Designing a minibinder against a bacterial SnoaL-like protein

The binder covers a patch of a bacterial SnoaL-like domain-containing protein where an exposed strand edge runs beside helices and a connecting loop. The first strand of the binder pairs with that edge, while its other strands and its helix lie mostly against the helical side. All structures and binding effects described here are computed, and none has been measured.

Target sequence: MSEASREIVLNAWKTFASHDAVQIEPVFTEDAEWLAPPGNATALALDCPSHMIGRTAIAGFLANDFGRLFVADVEVTFRGIHATDDLVVIEETMRSTLPGGGHYENDYCLVFELRDGLIHRVREYMDTSRAHRMVFGAGGI

Starting binder, 66 residues: STISSEVLNIPTEDGKMIRIRFEKDEDNNEYIITKTDADGDEETKRFPASDPSSFPIVIRIFFKLN

Predicted starting complex, target first:
Amino acid sequence: MSEASREIVLNAWKTFASHDAVQIEPVFTEDAEWLAPPGNATALALDCPSHMIGRTAIAGFLANDFGRLFVADVEVTFRGIHATDDLVVIEETMRSTLPGGGHYENDYCLVFELRDGLIHRVREYMDTSRAHRMVFGAGGI
Amino acid sequence: STISSEVLNIPTEDGKMIRIRFEKDEDNNEYIITKTDADGDEETKRFPASDPSSFPIVIRIFFKLN
Repeated sequence: MSEASREIVLNAWKTFASHDAVQIEPVFTEDAEWLAPPGNATALALDCPSHMIGRTAIAGFLANDFGRLFVADVEVTFRGIHATDDLVVIEETMRSTLPGGGHYENDYCLVFELRDGLIHRVREYMDTSRAHRMVFGAGGI
Repeated sequence: STISSEVLNIPTEDGKMIRIRFEKDEDNNEYIITKTDADGDEETKRFPASDPSSFPIVIRIFFKLN
């Protein structure tokens, strides 16, 4: 039950690291949505929406857009993984190198809602103030 | 040559960490996945990028955490 939902999300996360839309799309429902904070630094820097609608948009971002900002040395550390039957919460720290060689580091909480064994909704939360300072401040892009 | 690598660190139930590294070998058009267990022992799998359908199967089998 909760072990199954945890495995679904952990296996999905591993496909995100492939940066290959063909690998990523099947882990989402067709009409899945990803909700990130409006005006967040990543969306602004990439000129991408903070609210992605449909698995094609989500997979396109993860495959083609994410790496335009987080250009090297991506390291994700899970701080907590909490699962129920249909919901998984991941607390994680992401580190990466930005364009120009600056360091990025931030903390995220992602809530994964599952439907029929697939990811149907992702609600992303982060330290938005820190993200803006690291991306647009001194040593940023 | 390898264009990019990404690392995922996952805690186990006993409080140890597993490290998974993802790379692409552009010269051979292969994905490379390396698992490092809590004791530092490494295990590496390669698979052709030309057959992306094998990627989810390898992840599920090779890196199942329970």

Each step makes substitutions in the template, the best binder so far, which at first is the starting design.

1. What does R60M/F63H do in the binder's helix and the loop after it? Prediction: Computed binding stays about level. Met60 gives up only a marginal contact with target Asn11. His63 no longer lies against target Lys14 as Phe63 does, but still hydrogen-bonds to it. The template stays.

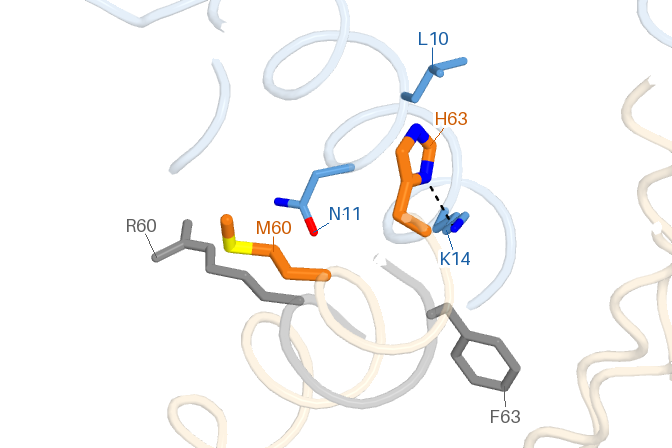
R60M/F63H near target Leu10, Asn11 and Lys14, with old side chains gray, new ones orange and target residues blue. These views use one predicted model apiece and draw its polar contacts as dashes; the discussion ignores those that don't recur across predictions.

2. How does E6Q/R19L, on the first two strands, fare? Prediction: It is expected to weaken binding greatly. In the template, Glu6 hydrogen-bonds to target His19, and Arg19 forms a salt bridge with target Glu75. Leucine cannot supply that charge pair, a possible cause, but the variant cannot be placed reliably on the target.

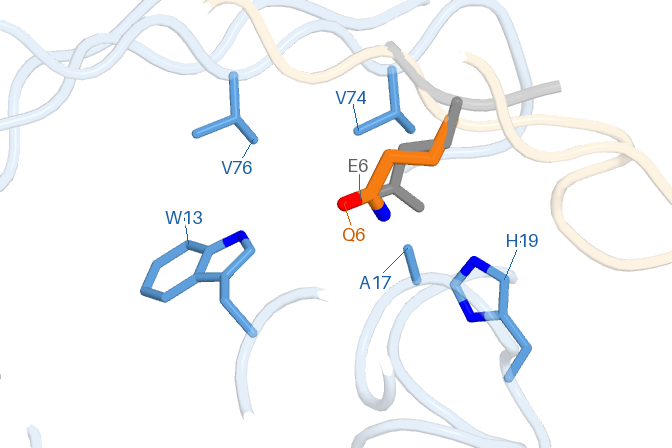
E6Q with target Trp13, Ala17, His19, Val74 and Val76.

3. What follows from L8V/P11V on the first strand? Prediction: Computed binding goes down. Binder Leu8 nestles among target Trp13, Val76 and Phe78, and binder Pro11 also meets that phenylalanine. A shorter side chain at position 8 may underfill this hydrophobic patch, though the new arrangement is uncertain.

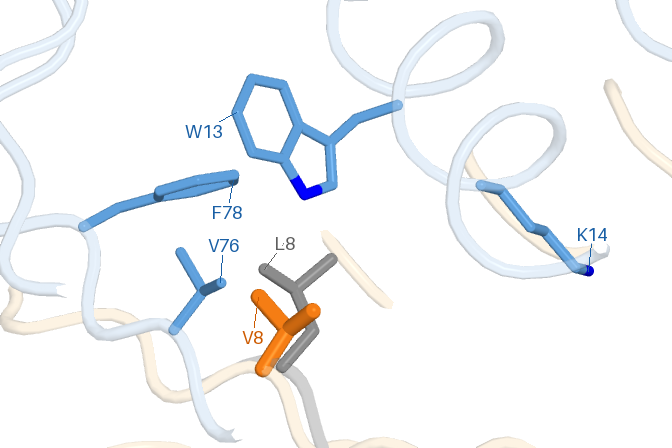
L8V among target Trp13, Lys14, Val76 and Phe78.

4. And S5F/V7A, on the same strand? Prediction: The pair is expected to be harmful. Phe5, like the serine, only grazes target Asp73 and Val74. Ala7 keeps the backbone hydrogen bonds to target Val74 and Val76 but loses valine's contact with target Glu75, which may account for the decline.

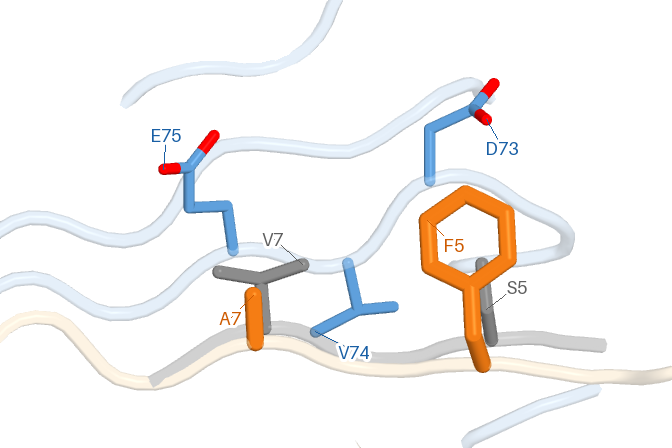
S5F/V7A beside target Asp73, Val74 and Glu75.

5. Does I59F/R60L in the helix change anything? Prediction: Modelled affinity is essentially unchanged. Phe59 rests against target Lys14 just as isoleucine does, and Leu60 makes fuller contact with target Asn11. More hydrophobic bulk here appears to bring little, and neither substitution is kept.

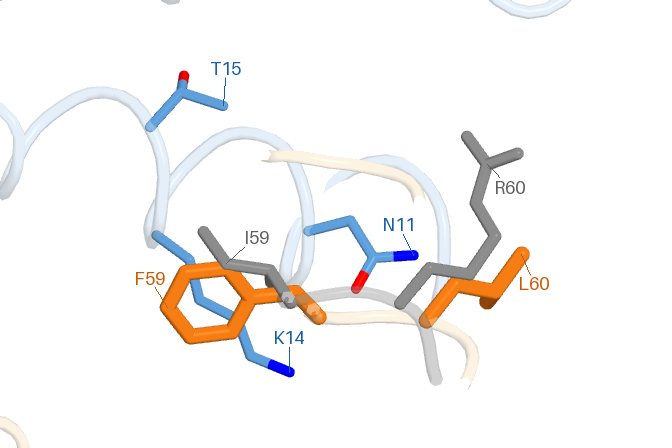
I59F/R60L facing target Asn11, Lys14 and Thr15.

6. What is the effect of N9R/I10F on the pairing strand? Prediction: Predicted affinity decreases. Arg9 retains the backbone pairing but loses asparagine's hydrogen bonds to target Glu75 and Thr77. It forms a salt bridge with that glutamate while binder Arg19 loses its own, and it sits near the like charge of target Arg95. Phe10 adds contact with target Lys14, apparently too little to compensate.

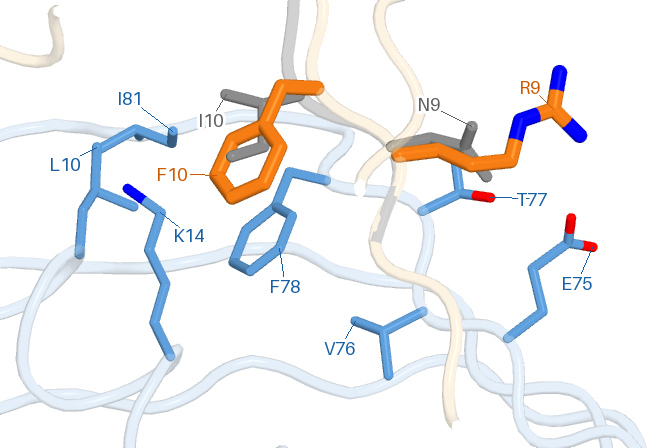
N9R/I10F with target Lys14, Glu75, Thr77 and Phe78.

7. How does the first strand take E6I/L8W? Prediction: The variant is expected to be a weaker binder. Isoleucine's side chain cannot hydrogen-bond to target His19, and tryptophan may crowd the space beside target Trp13 and Val76. Both explanations are tentative, since no dependable bound structure emerges.

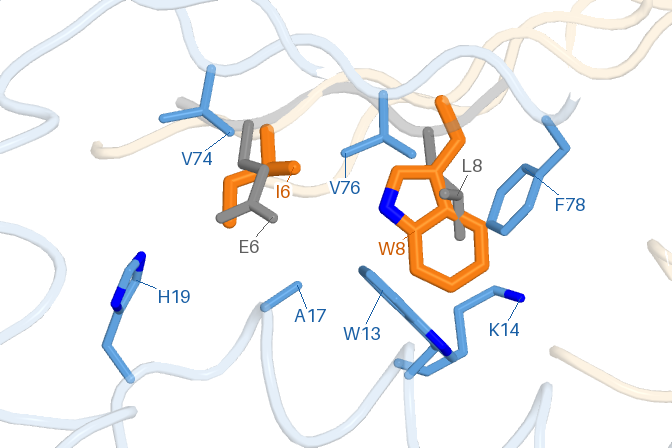
E6I/L8W near target Trp13, Ala17, His19, Val76 and Phe78.

8. What about L8R/N9Q/F22Y, across two strands? Prediction: Computed binding falls steeply. Arg8 brings a charge to a hydrophobic site, Gln9 lengthens a hydrogen-bonding side chain, and Tyr22 adds a hydroxyl to a ring that lies on target Lys14 and Ala17. Burying the charge could be costly, but the binding geometry is unresolved and the three effects cannot be separated.

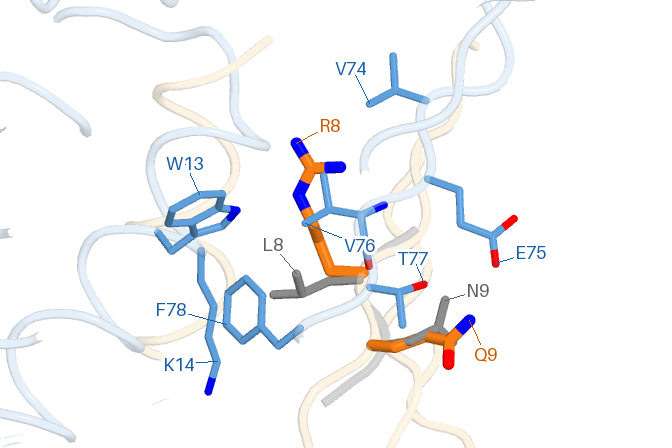
L8R/N9Q, laid onto the earlier design's pose, with target Trp13, Glu75, Val76, Thr77 and Phe78.

9. What does N9A do alone? Prediction: It is predicted to weaken binding. Ala9 preserves the backbone bonds to target Val76 and Phe78 and still touches target Thr77, but the side-chain hydrogen bonds to target Glu75 and Thr77 vanish. Together with step 6, this suggests that asparagine's small amide suits the polar face of this strand.

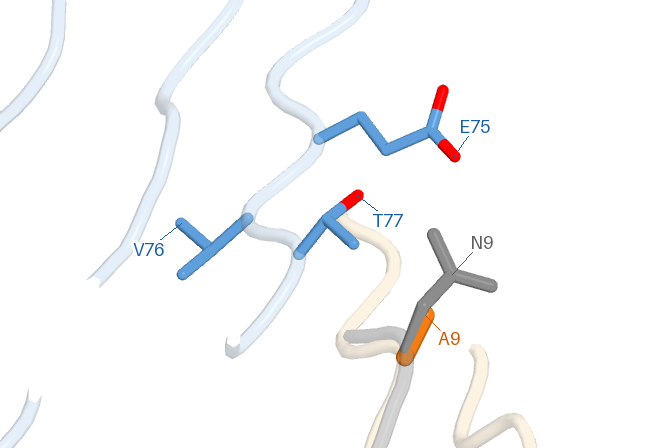
N9A opposite target Glu75, Val76 and Thr77.

10. And S5W, early in the first strand? Prediction: It is expected to be harmless, with no clear gain. Trp5 leans on target His19 and hydrogen-bonds to the backbone of target Ala17, while binder Leu8 shifts from target Phe78 to Lys14. New contacts need not add up to a benefit, and the template stays.

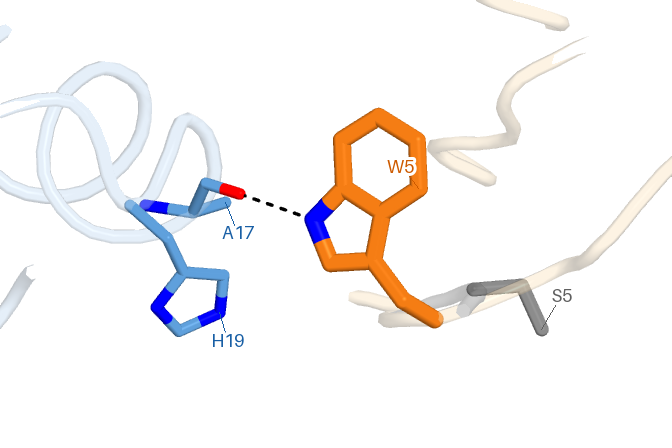
S5W beside target Ala17 and His19.

11. What comes of E6R/R19P/I59T, in two strands and the helix? Prediction: Modelled affinity decreases sharply. Arg6 reverses the charge next to target His19, and Thr59 offers less hydrophobic surface to target Lys14. Pro19 cannot form the salt bridge with target Glu75 and may distort its strand. Without a trustworthy model of the complex, these causes remain conjecture.

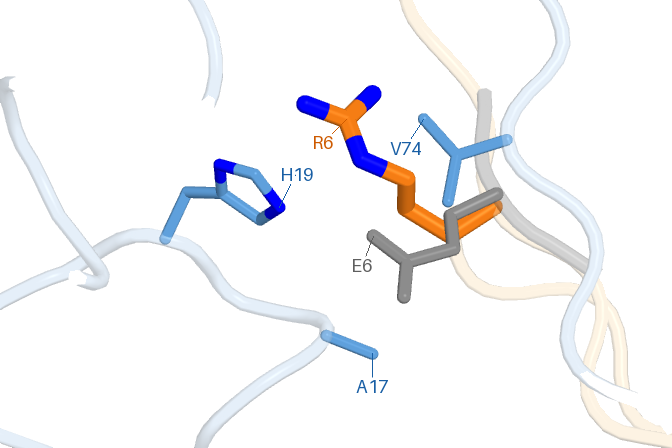
E6R near target Ala17, His19 and Val74.

12. How does K24R/L65V, in the second strand and the tail, compare? Prediction: Computed binding goes up. Neither lysine nor arginine at position 24 holds a lasting contact, and Val65 only brushes target Arg6 and Lys14. Binder Leu8 and Phe55 gain contact with target Lys14, with Leu8 leaving target Phe78, so the benefit may be indirect. This variant becomes the template.

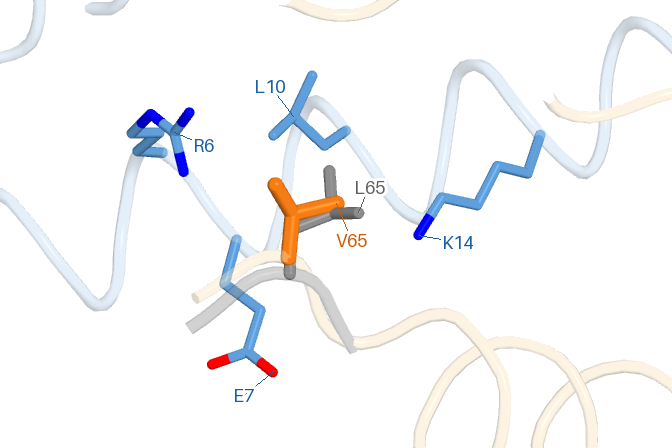
L65V with target Arg6, Glu7, Leu10 and Lys14.

13. What happens with P52N/F63M, in the loops flanking the helix? Prediction: A weaker binder is expected. Asn52 loses proline's contact with target Val22 and the backbone hydrogen bond to target Gln23, while Met63 lets go of target Lys14. Either loss could loosen the helix's hold.

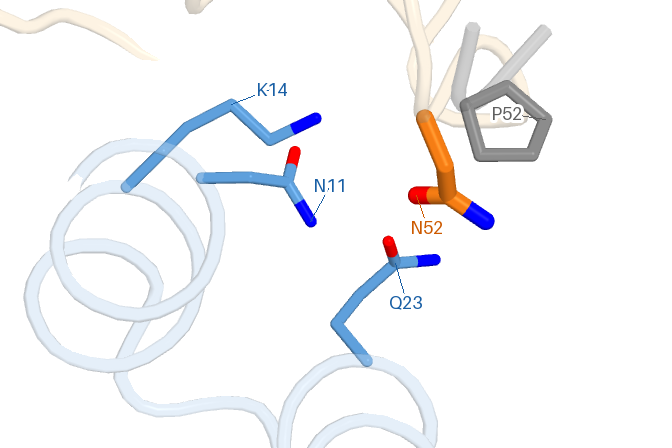
P52N, with the old binder laid onto the new pose, and target Asn11, Lys14 and Gln23.

14. What happens with S4R/P52T, in the first strand and the loop before the helix? Prediction: Predicted affinity increases. Unlike asparagine, Thr52 keeps both the contact with target Val22 and the backbone bond to target Gln23, perhaps helped by its methyl group. Arg4 just reaches target His19, and binder Tyr31 settles against target Asp20. Both substitutions are carried forward, their separate shares unknown.

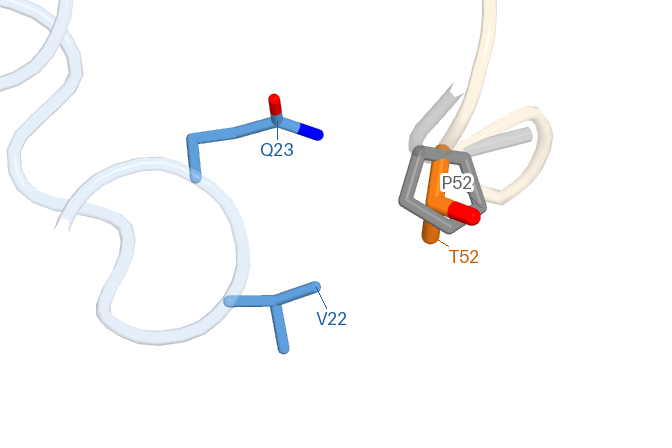
P52T beside target Val22 and Gln23.

15. Does E26Y, in the loop after the second strand, matter? Prediction: It is predicted to strengthen binding greatly. Neither residue makes a stable contact with the target, so direct contacts do not explain the result. Elsewhere, binder Arg4 and Ile10 engage target His19 and Leu10 respectively, and binder Tyr31 trades target Asp20 for the backbone of target Ser18. Removing a negative charge or reshaping the loop might contribute. Tyr26 joins the template.

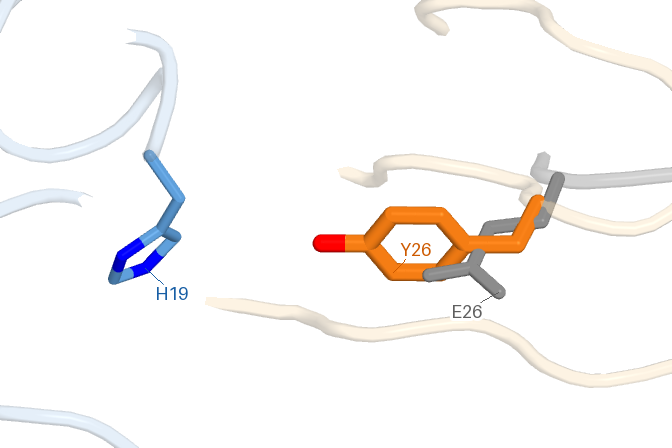
E26Y shown with target His19.

16. Where does E6T/I20L/I59V, in two strands and the helix, lead? Prediction: The variant is expected to be a stronger binder. Thr6 keeps glutamate's contacts with target Ala17, His19 and Val74 without its charge. Leu20 still only skims target Lys14, while Val59 holds that lysine but leaves target Asn11. Binder Tyr31 loses target Ser18, but binder Arg24 now lies against target His19 and forms a salt bridge with target Asp20, a plausible source of the gain. All three substitutions enter the template.

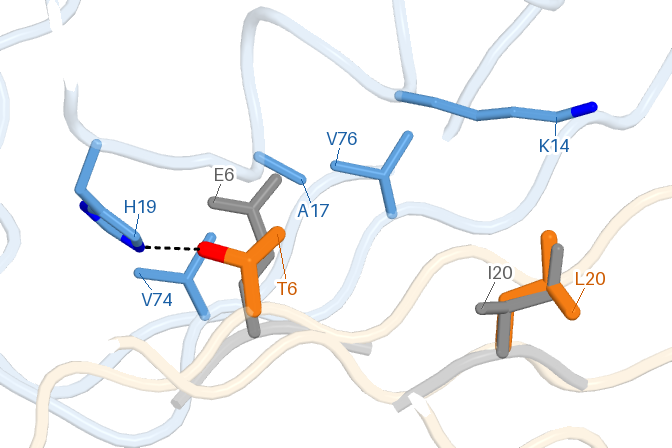
E6T/I20L with target Lys14, Ala17, His19, Val74 and Val76.

17. What results from S5L/F22E on the first two strands? Prediction: Computed binding drops a long way. Leu5 meets target Ser18, and Glu22 still touches target Lys14 and Ala17, even forming a salt bridge with the lysine. However, binder Arg4 and Arg24 lose target His19, and binder Ile10 loses target Leu10. A carboxylate may be a poor replacement for an aromatic ring over this largely nonpolar spot, though the pair does not isolate it.

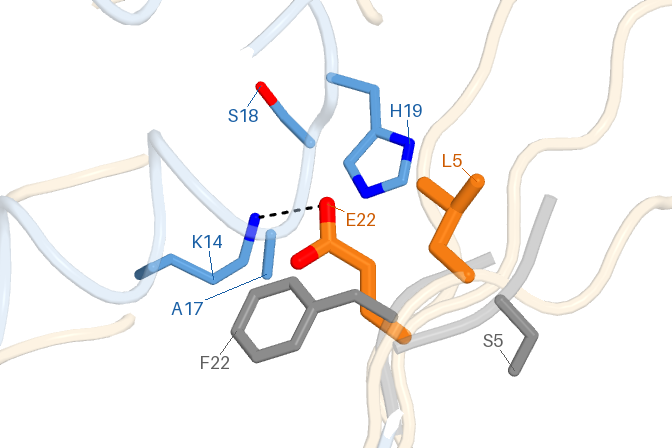
S5L/F22E near target Lys14, Ala17, Ser18 and His19.

18. How does F55G/K64A, in the helix and tail, turn out? Prediction: It is expected to be very harmful. Binder Phe55 spans target Lys14, Thr15, Ser18 and Gln23, whereas glycine hardly reaches the surface and may destabilize the helix. Ala64 drops lysine's contact with target Glu7, and binder Arg24 loses its salt bridge with target Asp20. These losses probably combine.

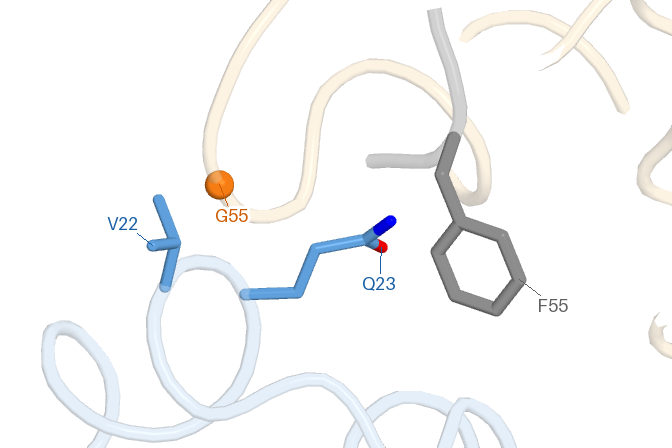
F55G, with the old binder laid onto the new pose, beside target Val22 and Gln23.

The best design overall is the template from step 16, carrying S4R/E6T/I20L/K24R/E26Y/P52T/I59V/L65V. It is predicted to bind far more strongly than the start, and its interface is modelled with confidence.

Final sequence: STIRSTVLNIPTEDGKMIRLRFERDYDNNEYIITKTDADGDEETKRFPASDTSSFPIVVRIFFKVN

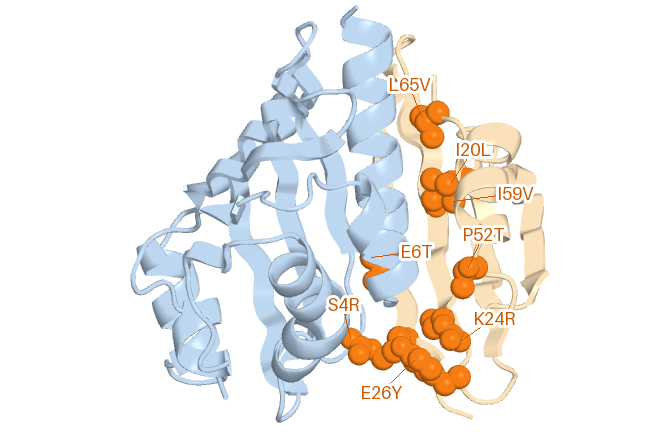
The whole final complex, with the target pale blue, the binder pale orange and side chains that differ from the start as orange spheres.

What does this target want from a binder? The predictions favor a strand whose positions 7 and 9 pair with the backbone of target Val74, Val76 and Phe78. Along it they favor valine at 7, a medium-sized hydrophobic leucine at 8, asparagine at 9, and a hydrogen-bonding residue such as threonine at 6. Binder Arg19 and Arg24 complement target Glu75 and Asp20. On the helical side, binder Phe22, Phe55 and Val59 gather around target Lys14, and Thr52 meets target Val22 and Gln23. Tyrosine is strongly preferred to glutamate at binder position 26, despite making no lasting contact.

The predictions argue against trimming binder Asn9 to alanine. Less certainly, because these substitutions come in combinations, they also argue against resizing or charging Leu8, replacing Arg19, and removing the aromatic rings at binder positions 22 and 55.